Biochemist: The target is a ferritin Dps family protein from Bacteroidota.

Target sequence: MQADIGIPEVQTEKIVDMLHKTLADEHVLLIKTRNYHWNIRSSSFMELHKFYETQYEIITHLIDETAERVTQLGEQAIGTMKEFLSITRLEEGPYHQQQEQQIRQLLHDHEELCKHLRSHVEKSEKYNDPVTTDFLTGVLAQHEKMAWMLRSFLK

Starting binder: GLKEAFDRLALEFLKHFRENFNDTDLASDVLDVAMDAFEKGEDPLFEAAQQLMDAAAGKDDAPNSASAAVIRFGRAVQKLLREYAAQ

Predicted structure:
Amino acid sequence: MQADIGIPEVQTEKIVDMLHKTLADEHVLLIKTRNYHWNIRSSSFMELHKFYETQYEIITHLIDETAERVTQLGEQAIGTMKEFLSITRLEEGPYHQQQEQQIRQLLHDHEELCKHLRSHVEKSEKYNDPVTTDFLTGVLAQHEKMAWMLRSFLK
Amino acid sequence: GLKEAFDRLALEFLKHFRENFNDTDLASDVLDVAMDAFEKGEDPLFEAAQQLMDAAAGKDDAPNSASAAVIRFGRAVQKLLREYAAQ
Repeated sequence: MQADIGIPEVQTEKIVDMLHKTLADEHVLLIKTRNYHWNIRSSSFMELHKFYETQYEIITHLIDETAERVTQLGEQAIGTMKEFLSITRLEEGPYHQQQEQQIRQLLHDHEELCKHLRSHVEKSEKYNDPVTTDFLTGVLAQHEKMAWMLRSFLK
Repeated sequence: GLKEAFDRLALEFLKHFRENFNDTDLASDVLDVAMDAFEKGEDPLFEAAQQLMDAAAGKDDAPNSASAAVIRFGRAVQKLLREYAAQ
């Protein structure tokens, strides 16, 4: 059932497309963070293993909220790996066991997503949906914080 | 009215990109240009449609390409404007 909440249909579809791209990127990043959580080999193993877990738990919550915003707008959220891979701006992999390589890879991905989210926030201001603008701003803040933490492991 | 007919063209255009290209960034940018122009008037919209078609021309001639879809959208907008003016 289509929502009747004061957003024109064309604008709703454009907003949903931005949310779906974010959702896809977050899924790829979730899997990459879990991959490194499983595969880390480091003298700081216990610290990094727990740190990665904390980060992918945050990403898991962001995923749920992003998908639910799509359904709150009256649209169906995408939910297949094929769909995520078809629209994500991130690349899967690569495998790394070494701490610095893992941290640099995740940092790069969070920073790329921050750039995309900043663009989405700016564009969404045109679409008469201040709730999604505020939501995406919050998502951006979380990815900036996660990037800052990752960057702090590097010199 | 004219606005309602334009909105239907815009939705069909966006859905076409979603279904055939899995990437709606170009479609969204095209629609932003057209919709901003439409707020300024029918003549600005007609000219914006021409500019969008000109920018897409010559990039990829395949009939199912993204460029071809932009050109068809621009033509549909101009056709709509001509028909409305004839009323």

Structural biologist: Every structure and binding outcome here is computed, not measured.

Biochemist: What happens with L11I, L14A and D32E together in the binder?

Structural biologist: L11 rests against target E9 and V10, and L14 against E13 and K14, while D32 forms a salt bridge with K14 and a hydrogen bond with Y127. The predicted effect is strongly negative. No reliable pose emerges, and the mutations cannot be judged separately.

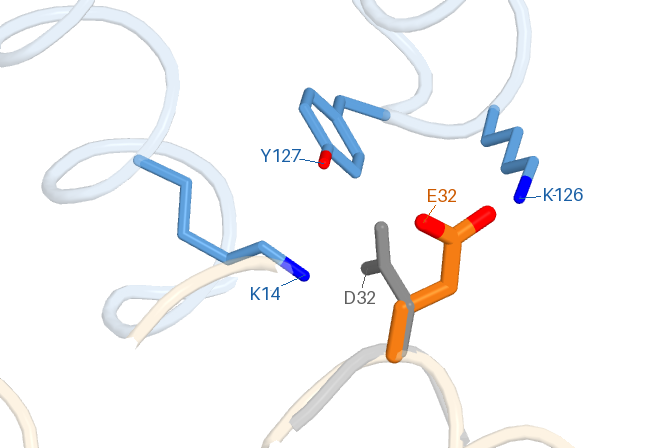
D32E near target K14, K126 and Y127, overlaid on the earlier pose, with the old side chain gray, the new orange and target residues blue. Only one of the repeated predictions is pictured each time, with dashes for its possible hydrogen bonds; the text goes by what most predictions agree on, which may be fewer bonds.

Biochemist: And D32V alone?

Structural biologist: This replaces the second-helix aspartate that links target K14 and Y127. The calculation heavily disfavors it. The pose is uncertain, but valine's side chain can form neither a salt bridge nor a hydrogen bond, which probably explains the loss.

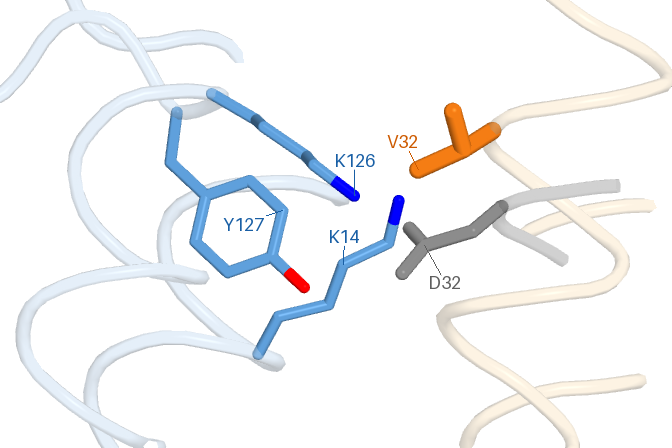
D32V with target K14, K126 and Y127.

Biochemist: What about the neighboring mutation, L31I?

Structural biologist: L31 only grazes target V10 and K14. The swap is predicted to be tolerated, with no real gain, so leucine stays. Isoleucine packs against both residues and binder S28 meets K14, but the added contact apparently counts for little.

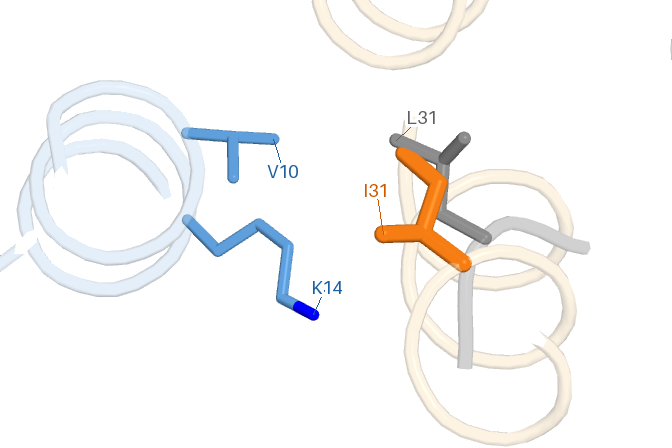
L31I with target V10 and K14.

Biochemist: How does L11H fare?

Structural biologist: The leucine, in the first helix, lies against target E9 and V10. Histidine is predicted to impair binding. Its placement is unreliable, though a polar ring may suit valine's methyl groups less well than leucine does.

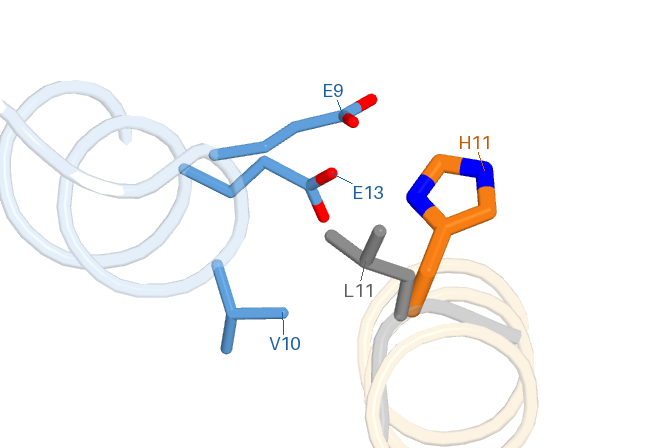
L11H with target E9, V10 and E13.

Biochemist: What does L14P do?

Structural biologist: L14, in the same helix, touches target E13 and K14. The modelled interface deteriorates sharply, leaving no trustworthy pose. Proline cannot donate a backbone hydrogen bond, so it may distort the helix as well as remove the leucine's packing.

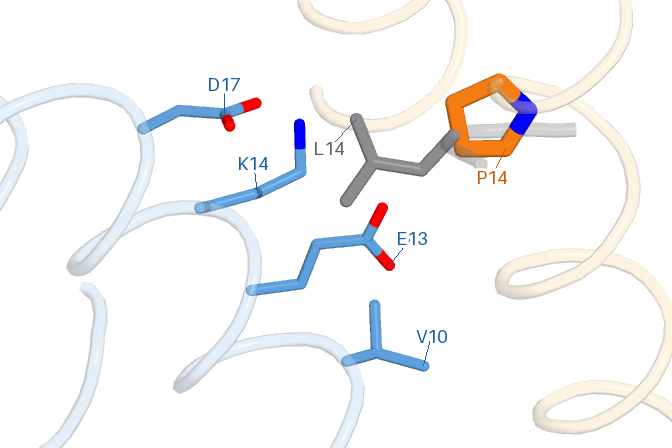
L14P with target V10, E13, K14 and D17.

Biochemist: Suppose A10L, L11K and D32G are combined.

Structural biologist: Binder A10 and L11 both touch target V10, L11 also meets E9, and D32 holds K14 and Y127. This candidate is predicted to be very damaging and has no settled pose. Losing the aspartate might suffice, given D32V, but the other mutations could contribute.

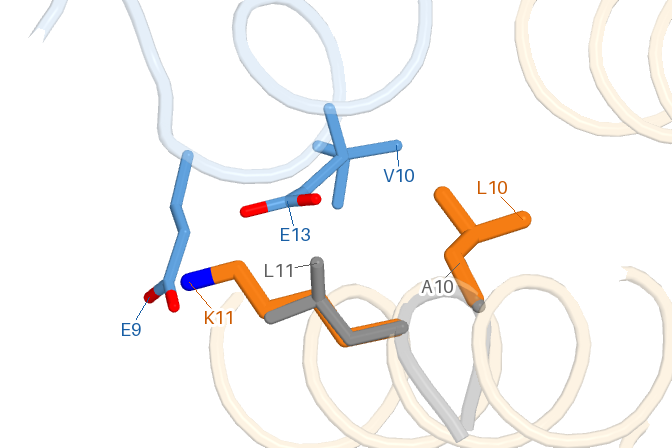
L11K and A10L, overlaid on the earlier pose, with target E9, V10 and E13.

Biochemist: And L11K with D23Q and L31K?

Structural biologist: L11 leans on target E9 and V10, D23 sits in a loop without a stable contact, and L31 brushes V10 and K14. The calculation strongly disfavors the set and cannot place it confidently. Lysine at 31 might repel target K14, though nothing isolates that effect.

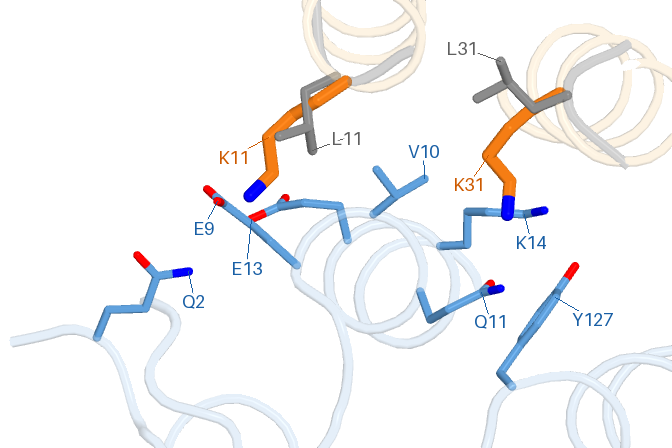
L11K and L31K, overlaid on the earlier pose, with target residues including E9, V10, E13 and K14.

Biochemist: What comes of M35E?

Structural biologist: M35, in the second helix, packs against target V10. Glutamate is predicted to improve binding, making this the best design so far. It hydrogen-bonds to target Q11 and forms a salt bridge with K14. Binder D32 also packs against Y127, and D36 pairs with K126. An acid probably suits this lysine-rich patch better than methionine.

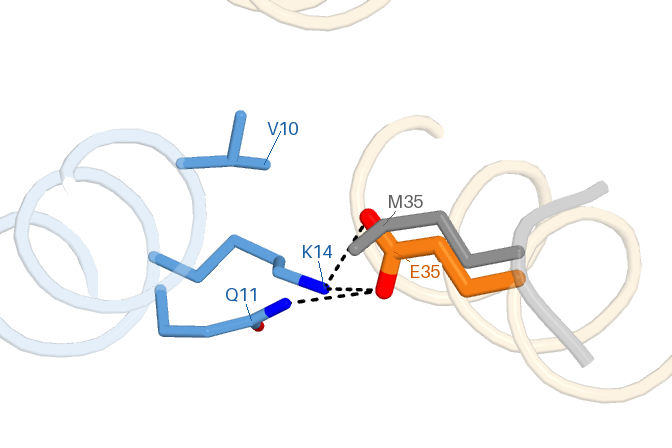
M35E with target V10, Q11 and K14.

Biochemist: With E35 in place, what about D29V?

Structural biologist: D29 forms a salt bridge with target K123. The predicted effect is severely negative, and the pose becomes doubtful. The lost charge pair probably matters, and valine is also a mediocre helix former.

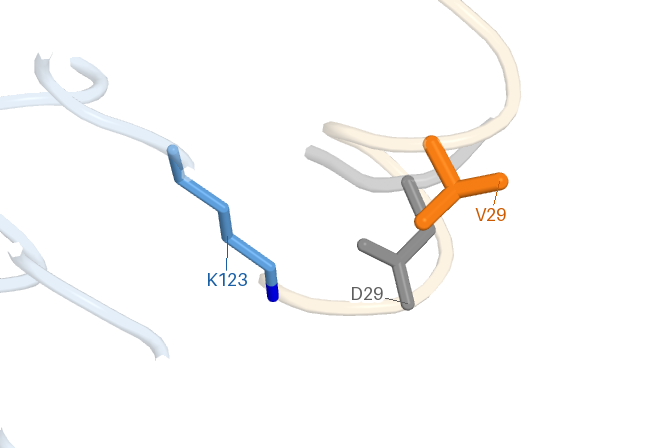
D29V with target K123.

Biochemist: How do L11H, R18Y and E35D behave together?

Structural biologist: L11 contacts target E9 and V10, R18 makes salt bridges with E13 and D17, and E35 reaches Q11 and K14. They are predicted to impair binding greatly, with no dependable pose. L11H was already unfavorable alone, and tyrosine cannot replace arginine's charge, but each mutation's share is unknown.

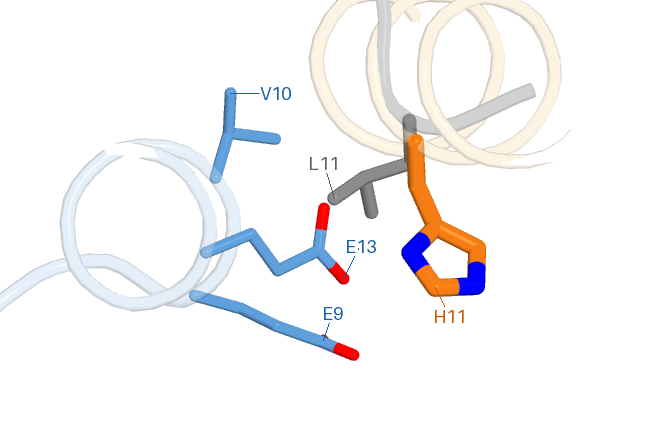
L11H with target E9, V10 and E13.

Biochemist: What about F21H, L26E and A55E?

Structural biologist: Binder F21 lies in a loop, L26 in the second helix and A55 in the third, and none touches the target consistently. The modelled interface improves greatly, and all three join the best design so far.

The new residues make no stable contacts either. Instead, binder D23 gains a salt bridge with target K21, and R18 packs against E13 and hydrogen-bonds to its backbone, while L14 loses touch with E13. The mutations may shift the binder's shape or overall charge favorably, but none can be credited individually.

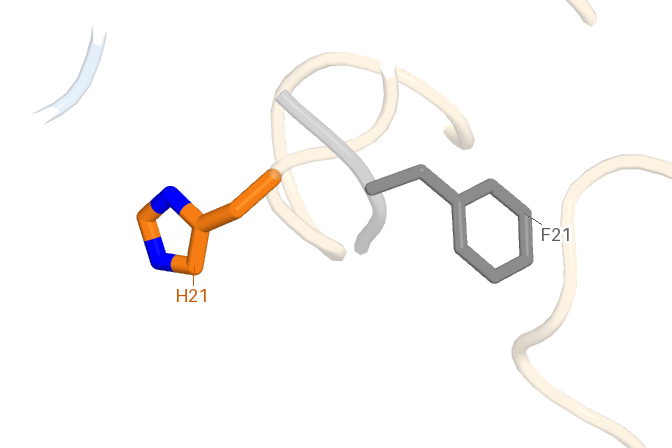
F21H, with no target residue close enough to draw.

Biochemist: On that background, what does L11E do?

Structural biologist: L11 now packs against target E9, V10 and E13. Glutamate is strongly disfavored by the calculation. It still touches V10 but brings negative charge close to E9 and E13, and binder R18 loses its packing and backbone hydrogen bond with E13. Repulsion is a likely factor, although histidine's result suggests that leucine's nonpolar character matters too.

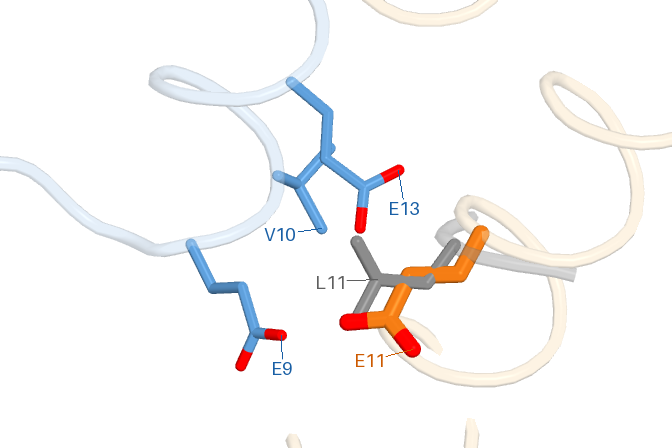
L11E with target E9, V10 and E13.

Biochemist: And R18Q, D29E and E35T?

Structural biologist: R18 pairs with target E13 and D17, D29 with K123, and E35 engages Q11 and K14. The combination is predicted to be highly damaging. Q18 and E29 scarcely reach those partners, and T35 has no lasting contact. Binder D23 loses its bridge to K21, and D25 approaches the like-charged D17. L14 regains E13 and T24 hydrogen-bonds to D17, but these probably cannot offset the lost salt bridges.

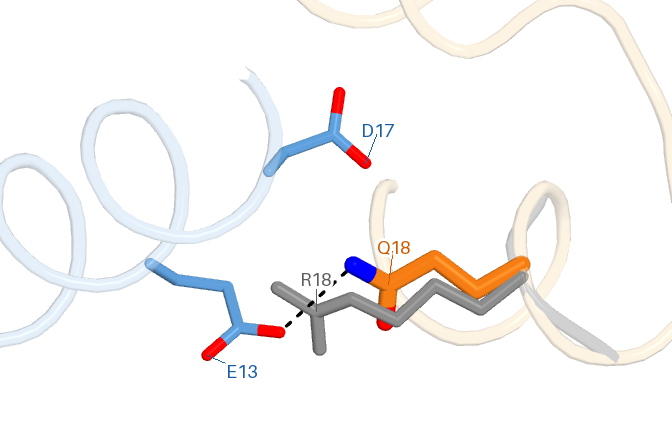
R18Q with target E13 and D17.

Biochemist: How does L31F compare?

Structural biologist: L31 has only glancing contact with target V10 and K14. The modelled interface deteriorates badly, and no convincing pose remains. Since isoleucine was tolerated, the larger, rigid ring may simply lack room.

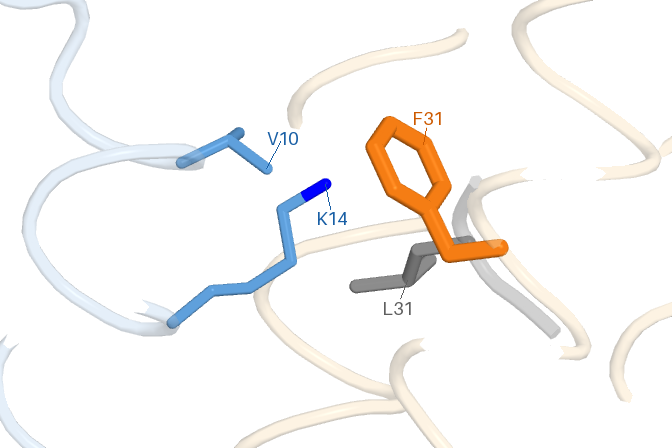
L31F with target V10 and K14.

Biochemist: What happens with D7E, R18M and E35Q?

Structural biologist: Binder D7 rests on target V10, R18 engages E13 and D17, and E35 contacts Q11 and K14. The predicted effect is strongly negative, with an uncertain pose. Neutralizing positions 18 and 35 would remove salt bridges from both helices, a plausible cause, though D7E may contribute.

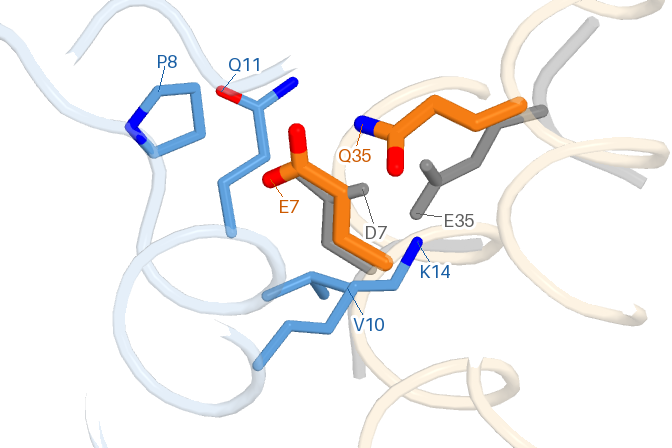
E35Q and D7E with target P8, V10, Q11 and K14.

Biochemist: What about N22L?

Structural biologist: N22 is a loop residue with no regular target contact. The mutation is predicted to be advantageous and is carried forward. Leucine makes no stable contact either, but binder D25 gains a hydrogen bond to target H120, while R18 loses its bond to the E13 backbone and T24 loses one to K21. The loop may settle differently; the contacts alone do not explain the gain.

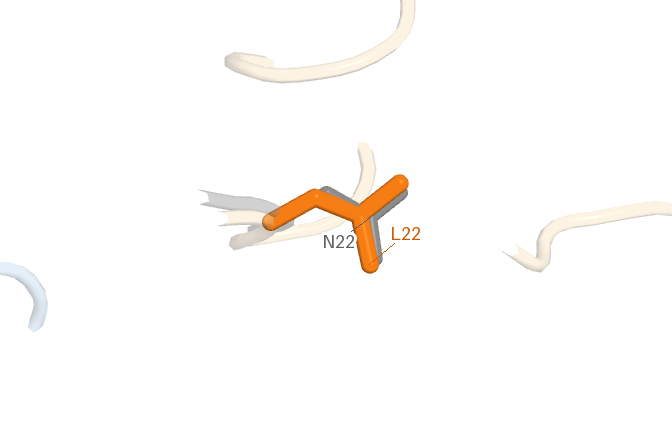
N22L, with no target residue near enough to show.

Biochemist: And E35D alone?

Structural biologist: E35 hydrogen-bonds to target Q11 and pairs with K14. Aspartate is predicted to impair binding, so glutamate stays. D35 keeps the salt bridge but loses Q11, probably because it is one methylene too short to reach both.

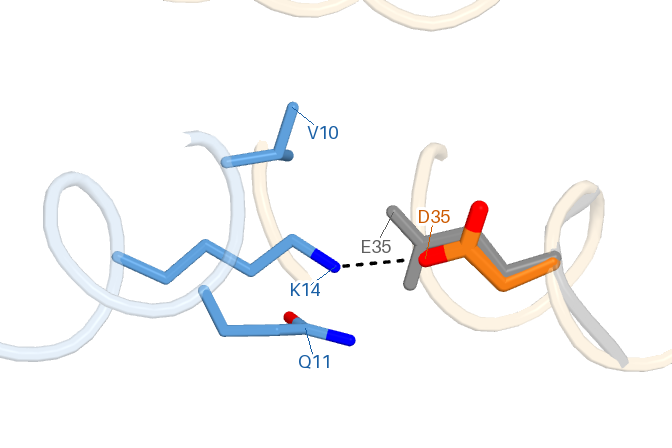
E35D with target V10, Q11 and K14.

Biochemist: Which design is best overall?

Structural biologist: The one carrying F21H, N22L, L26E, M35E and A55E. It is predicted to bind far better than the start, with a confidently modelled interface.

Its sequence: GLKEAFDRLALEFLKHFRENHLDTDEASDVLDVAEDAFEKGEDPLFEAAQQLMDEAAGKDDAPNSASAAVIRFGRAVQKLLREYAAQ

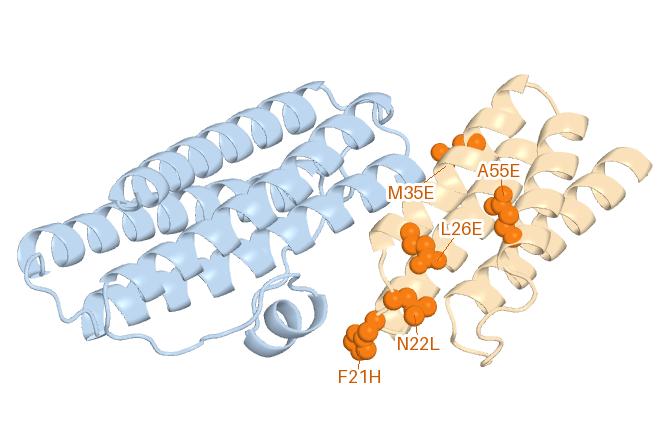
The final complex, with the target pale blue, the binder pale orange and side chains that differ from the start as orange spheres.

Biochemist: So what does this target want from a binder?

Structural biologist: The predictions favor acids along the second helix and preceding loop, facing the target's lysines: D23 and D25 at K21, D29 at K123, and D32 and E35 at K14. D25, D32 and E35 also hydrogen-bond to H120, Y127 and Q11 respectively, and position 35 prefers glutamate's reach.

On the first helix, they favor leucine at 11, covering target V10 alongside binder D7 and A10. R18 supplies positive charge for target E13 and D17, though it was only changed in combinations. Position 31 suits leucine or isoleucine. Away from direct contact, L22 is favored, as are H21, E26 and E55 as a group.

The calculations argue against histidine or glutamate at 11, proline at 14, phenylalanine at 31, and giving up the acids at 29 and 32.